# Designing a nanobody against ClpS

The target is the bacterial ATP-dependent Clp protease adapter protein ClpS.

Target sequence: MSAQPWWRQYIGDVGEASRQSGDQVLERQEKKTKEPDQHQVVLLNDDYTTMEFVMDVLEHVFHKSPAEAYRIMLLVHTQGRGVCGVYTWEVAETKAAAVVAMAQQAGYPLRAVVEDV

Starting nanobody, numbered sequentially along the chain: QWQLVESGGGLVQAGGSLRLSCTASGFTVSEYQQGWYRQTAGNEREWVAFIFPSGSTRYADSVKGRFTISRDNAKNTVYLQMNSLKPEDTAVYYCATIERVGGEINIYWGQGTPVTVSS

Predicted starting complex, target first:
């Protein structure tokens, strides 16, 4: 068996529990209009980040199935960008920051941006 | 000039095993991402597995634990070992080489090898 995957130390605080807690709090307190849930995280293409690394990010930061990760990875490389998911602002920023940190540690220039939907 | 030739398909009973081969010419398989796909009549081609230049692998959930992609660099050949076969694995299987040049992707396909799994 090969060594532990390198990405495990980066993804603990961006998991499902974080997103679910945010959504449950907003649902139980009367929602304020406009702001809560309409931010997407987008990966941007570059000439150096490998297809393998992009799939790792999609599977482990954004919890995509292998098939969905493949499709989004293809969009990043063929269309210049691929949407990874839609979240509250805090979760979207946390996931984008995790991607950038993982990429920097691996030596890749991969960018993740947060956009209003 | 780049060619991929699949072999090893055939008729097999459910629960059985089959090994597909894909021999490449014109390039070195370890330098590029290699994959297996499959297609049934009237449907889109479905991704099955990848092997990356690093040697790392990925599998579709429907085959994980049953199929293994591998390569033999001395023979310039990629394999798909298919175990515990089910009737729903019946398809034409294609190997593919994925080349990335700058930001663009080129996919080179073999001609396909049919696999039939009988119940």

All structures and binding outcomes here are in silico predictions, not measurements.

## CDR2 and CDR3 against the target helices

The first candidate, S54R/S56D, is expected to reduce affinity sharply relative to the starting design. Both CDR2 serines originally hydrogen-bond to target E52, and without them no reliable binding arrangement emerges. An aspartate may repel the glutamate, and arginine may be too long for the site, but the two effects cannot be separated.

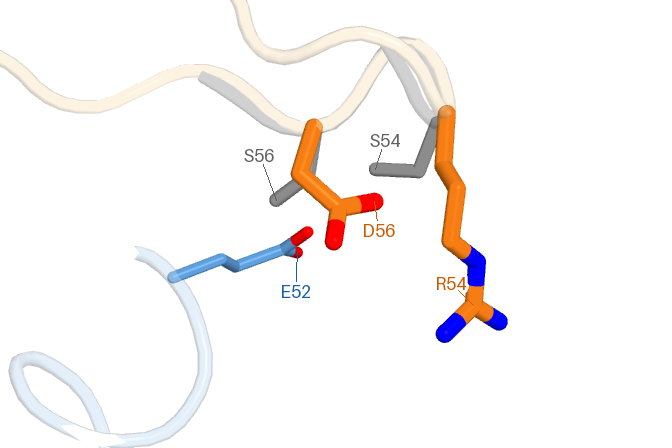
S54R/S56D overlaid on the earlier pose near target E52, with old side chains gray, new ones orange and target residues blue. Here and below, any dashes link polar atoms that lie close in one sampled model; a bond that most other predictions lack is treated as absent in the text.

With R58N/I105R, the modelled interface deteriorates. In the running best, CDR2 residue R58 forms salt bridges with target D56 and E59, while CDR3 residue I105 rests against target M51 and H77. The candidate docks differently: N58 meets target D116 and V117, and R105 meets target E35, W89 and D116. These contacts, although they include new salt bridges, apparently do not make up for the original ones.

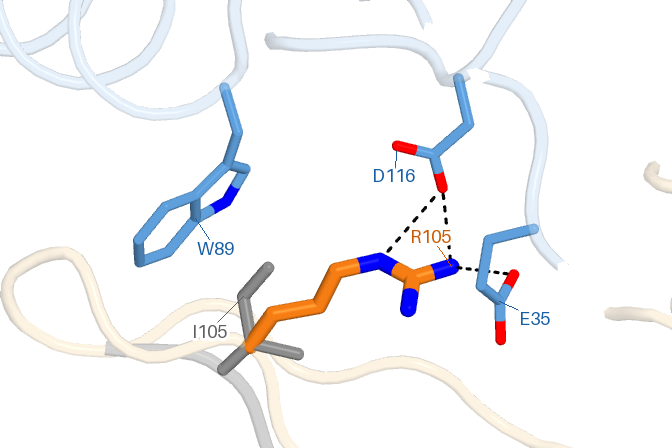
I105R with target E35, W89 and D116, the old binder overlaid on the new pose.

S56Y/I98L is predicted to be strongly deleterious. S56 offers a small hydroxyl group to target E52, and I98 in CDR3 lies against target M51. The candidate cannot be placed with confidence, so crowding by the tyrosine is only a possible explanation.

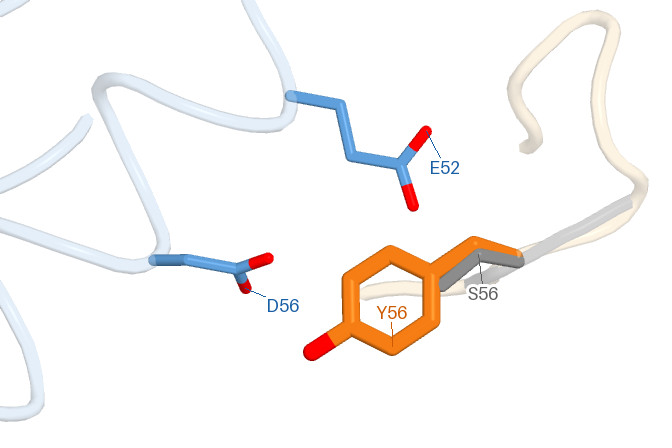
S56Y overlaid on the earlier pose near target E52 and D56.

F50H/I98M is predicted to be neutral, and the starting design remains the running best. In CDR2, histidine keeps the contact of F50 with target Y70 but loses target M55. The flexible M98 reaches target Y70 and L74 as well as M51, and binder R100 also gains contact with target M51. Packing gained in CDR3 may offset packing lost in CDR2.

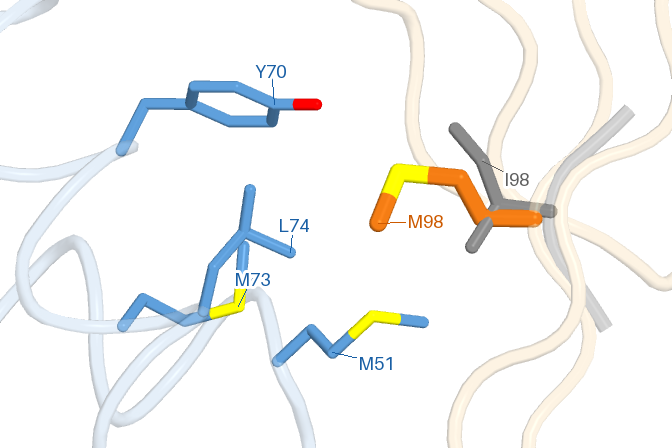
I98M among target M51, Y70, M73 and L74.

The modelled interface deteriorates greatly with S54H/G103Y, which yields no dependable pose. The substitutions remove the serine bonded to target E52 and a CDR3 glycine that grazes target N45, D47 and H77. Glycine permits tight turns and close backbone approach, both of which a tyrosine could obstruct.

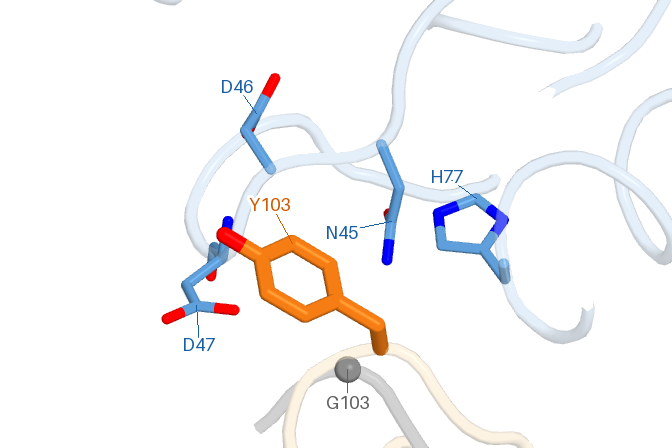
G103Y overlaid on the earlier pose near target N45, D46, D47 and H77.

Q33M/F52K is expected to reduce affinity severely. Q33 in CDR1 normally lies against target M51, and F52 in CDR2 against target E52. Lysine might seem a natural partner for glutamate, yet the candidate finds no convincing placement. The flat packing surface of the ring may matter more here than an opposite charge, though Q33M could also be responsible.

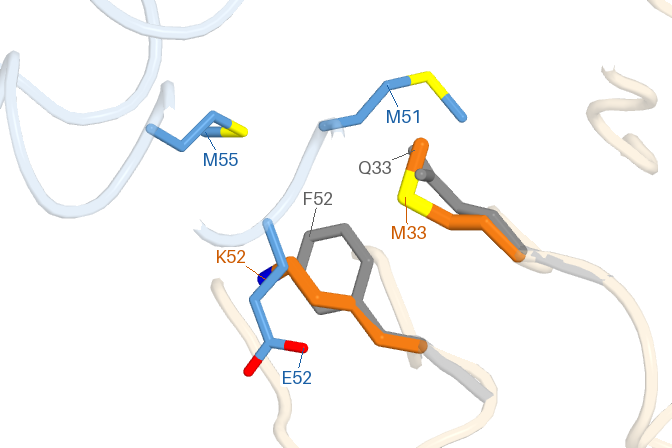
Q33M/F52K overlaid on the earlier pose near target M51, E52 and M55.

## CDR3 and the target loop around D47

For S54D/R100M, the prediction is strongly deleterious. Binder R100 hydrogen-bonds to target N45 and H77 and to the backbone of target D46 and T49. Methionine has no side-chain donors to sustain that network, while S54D would put a negative charge beside target E52. Either could explain why no trustworthy pose results.

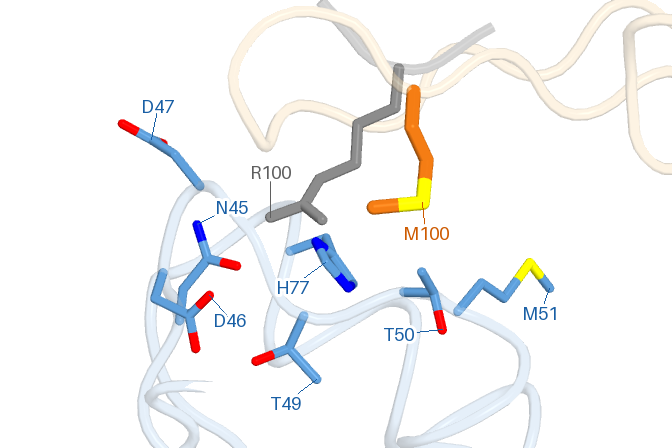
R100M with target N45, D46, T49 and H77.

Q34M/G102R is expected to enhance affinity, and it becomes the running best. Position 34 in CDR1 has no persistent target contact before or after, and position 102 in CDR3 only brushes target D47 either way. Elsewhere, binder F52 and R100 gain packing against target M51, while R100 loses its hydrogen bond to target N45. The substituted residues' own contacts do not explain the gain, which may come from a change in loop shape.

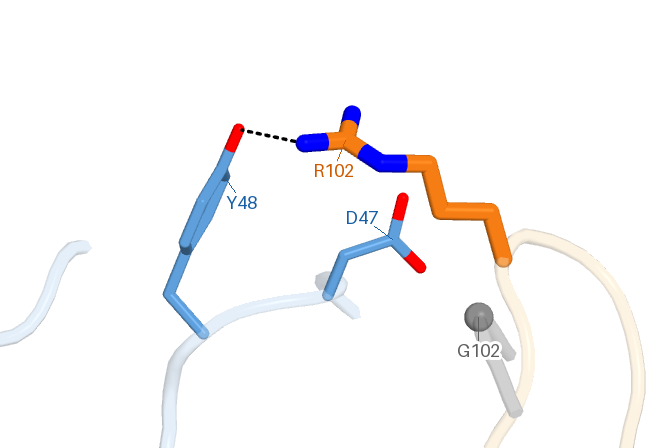
G102R near target D47 and Y48.

Adding R100S/I105L to this design makes the modelled interface deteriorate. S100 still hydrogen-bonds to target H77, but loses the bonds to the target loop backbone and the packing that arginine supplied. L105 keeps target H77 and T78, and neither position now touches target M51. Serine is probably too short to span the gap between the target's loop and helix.

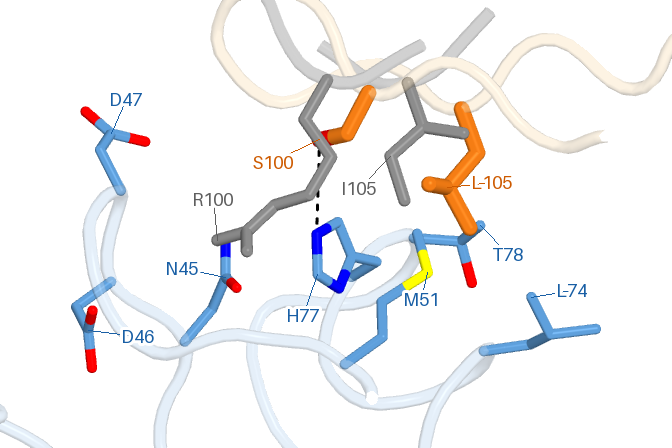
R100S/I105L with target D46, M51, H77 and T78.

F52R/R100S is expected to reduce affinity drastically, and no credible pose is found. Besides shortening R100, it removes the ring that covers target M51 and E52. Since the previous candidate still docks with R100S, suspicion falls on F52R. As with F52K, a positive charge seems a poor substitute for aromatic packing.

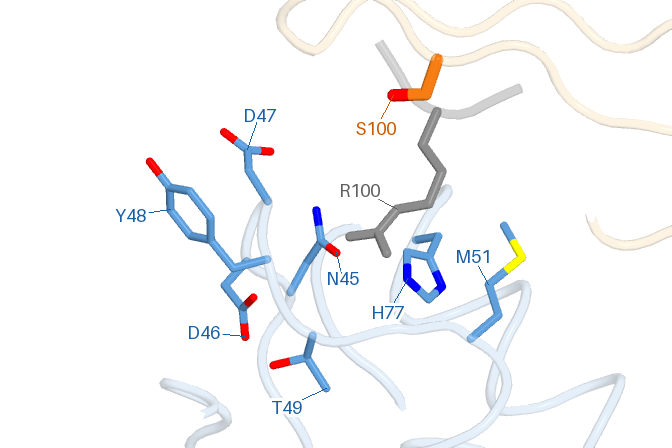
R100S overlaid on the earlier pose near target D46, T49, M51 and H77.

## The flanks at target E52 and H77

S56I/Y59K, both in CDR2, is predicted to be deleterious. Isoleucine cannot make the hydrogen bond from S56 to target E52, while Y59 has only a glancing contact with target P66 to lose. The nanobody adopts another pose, with I56 skimming target E27 and E90 and K59 skimming target D13. Loss of the serine hydroxyl is a plausible contributor.

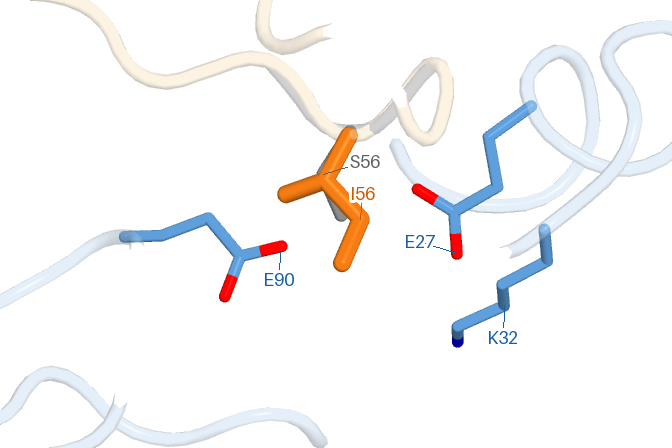
S56I near target E27, K32 and E90, the old binder overlaid on the new pose.

With R100Y/I105Y, the modelled interface deteriorates markedly and the binding arrangement becomes uncertain. In the running best, both R100 and I105 lie against target M51 and H77. Two rigid rings may crowd this shared space, and tyrosine cannot donate hydrogen bonds in as many directions as arginine.

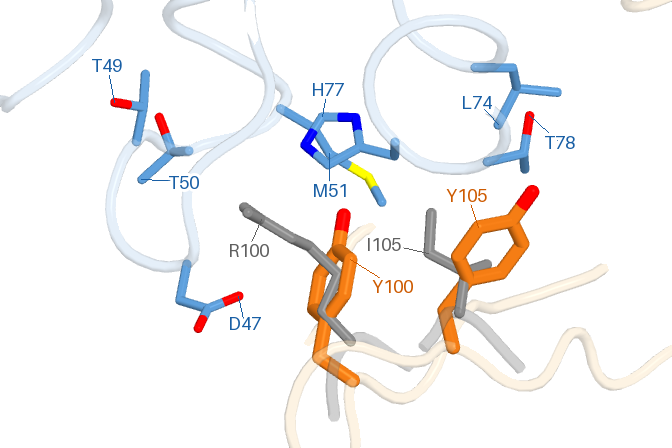
R100Y/I105Y overlaid on the earlier pose near target T49, M51, H77 and T78.

S54F/R100M leaves predicted affinity about unchanged and is not carried forward. The pose, however, is different. F54 trades the hydrogen bond to target E52 for packing against target M51, E52 and M55, and M100 leaves the target loop for target L74 and L75. The two hydrophobic residues appear to support an alternative fit, so this result does not show that S54 and R100 are dispensable in the original one.

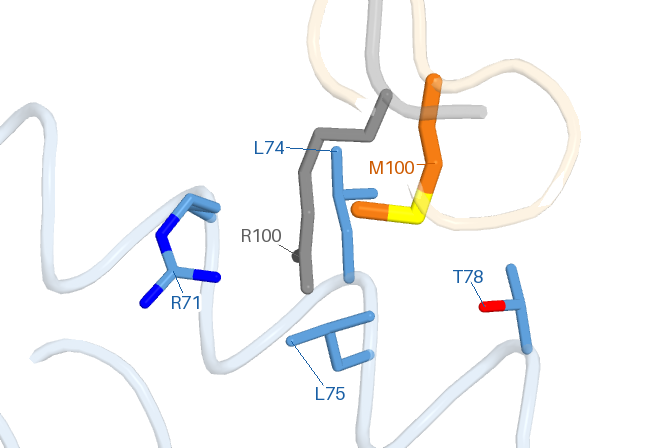
R100M near target R71, L74, L75 and T78, the old binder overlaid on the new pose.

## CDR1 and target M51

Q33Y/Y59R is expected to reduce affinity. Y33 contacts target Y70 in place of M51, while position 59 stays at the fringe of target P66. Binder F52 gains contact with target M55, and binder I98 with target Y70, so added contacts alone do not ensure a better prediction. A large ring at position 33 may fit poorly beside target M51.

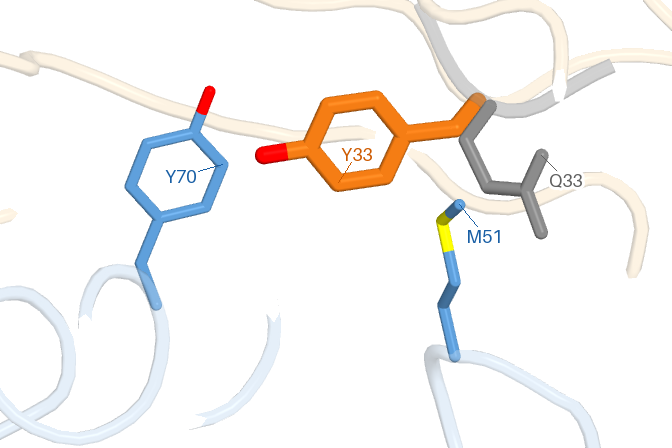
Q33Y with target M51 and Y70.

Q33T/R102Q is predicted to be strongly beneficial and becomes the running best, retaining M34. T33 keeps the contact with target M51, and Q102, like the arginine before it, scarcely reaches target D47. The gains lie elsewhere: framework W47 meets target M55, binder F50 meets target M51, and framework D61 meets target P66. The shorter threonine may let this face of the nanobody settle closer, although R102Q could share the credit.

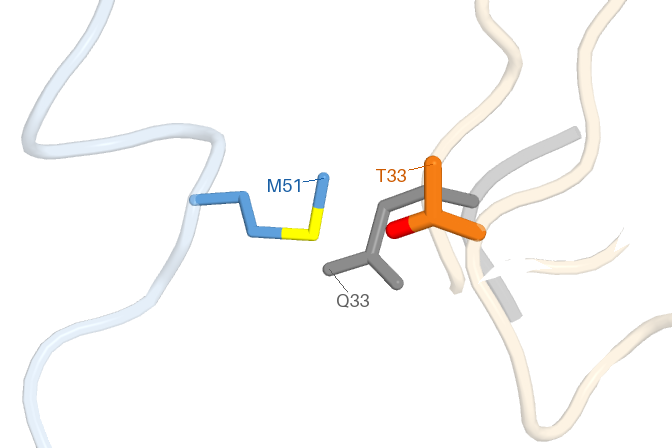
Q33T beside target M51.

## CDR3 between target N45 and H77

G103S/I105H causes a large deterioration in the modelled interface. In the running best, the G103 backbone now hydrogen-bonds to target N45 and D47, and I105 sits against target L74 and H77. S103 has no lasting target contact, while H105 bonds to the backbone of target H77 and touches target T78. Binder R100 also loses its packing against target M51 and H77, and binder R58 loses a salt bridge it now makes with target E52. The disturbance thus seems to spread beyond CDR3.

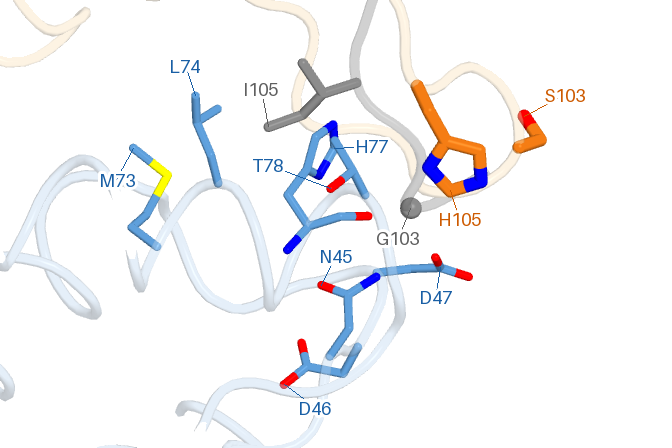
G103S/I105H with target N45, D47, L74, H77 and T78.

R100Y/I105L is expected to reduce affinity greatly. Y100 keeps a bond to the backbone of target D46 and packs against target H77, but loses the arginine's hydrogen bonds to target N45, T49 and H77. L105 touches target M51 in place of L74. The pose shifts, separating binder W47 from target M55 and binder F50 from target M73, and breaking the salt bridge from binder R58 to target E52. This suggests that CDR3 helps hold the whole binding face in register.

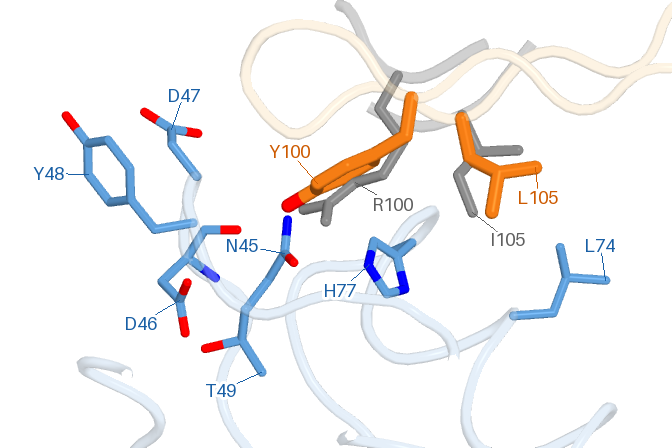
R100Y/I105L with target N45, D46, T49, L74 and H77.

## The whole interface

The best design overall is Q33T/Q34M/G102Q relative to the start. Its interface is modelled with confidence, and its predicted binding is far better.

Final sequence: QWQLVESGGGLVQAGGSLRLSCTASGFTVSEYTMGWYRQTAGNEREWVAFIFPSGSTRYADSVKGRFTISRDNAKNTVYLQMNSLKPEDTAVYYCATIERVQGEINIYWGQGTPVTVSS

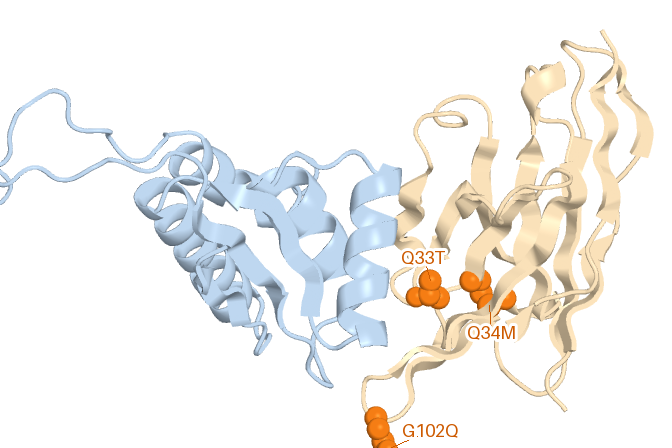
The final complex, with the target pale blue, the binder pale orange and side chains that differ from the start as orange spheres.

Because the substitutions come in pairs, preferences at single positions are inferences. The predictions favor a hydrophobic core in which binder Y37, W47, F50, F52 and I98 together cover target M51, M55 and Y70, with a compact threonine at position 33. Beside it, they favor small hydroxyl groups at binder positions 54 and 56 for target E52, and arginine at 58 for target E52 and D56.

In CDR3, they favor arginine at 100 to link the target's loop to its H77, glycine at 103 for close backbone contact, and an aliphatic isoleucine at 105. Binder M34 and Q102 belong to the best design but make little or no direct contact. The changes to avoid in this pose are charges at binder positions 52, 54 and 56, a bulky ring at 33, a side chain at 103, and replacements that break up the hydrogen bonds of R100.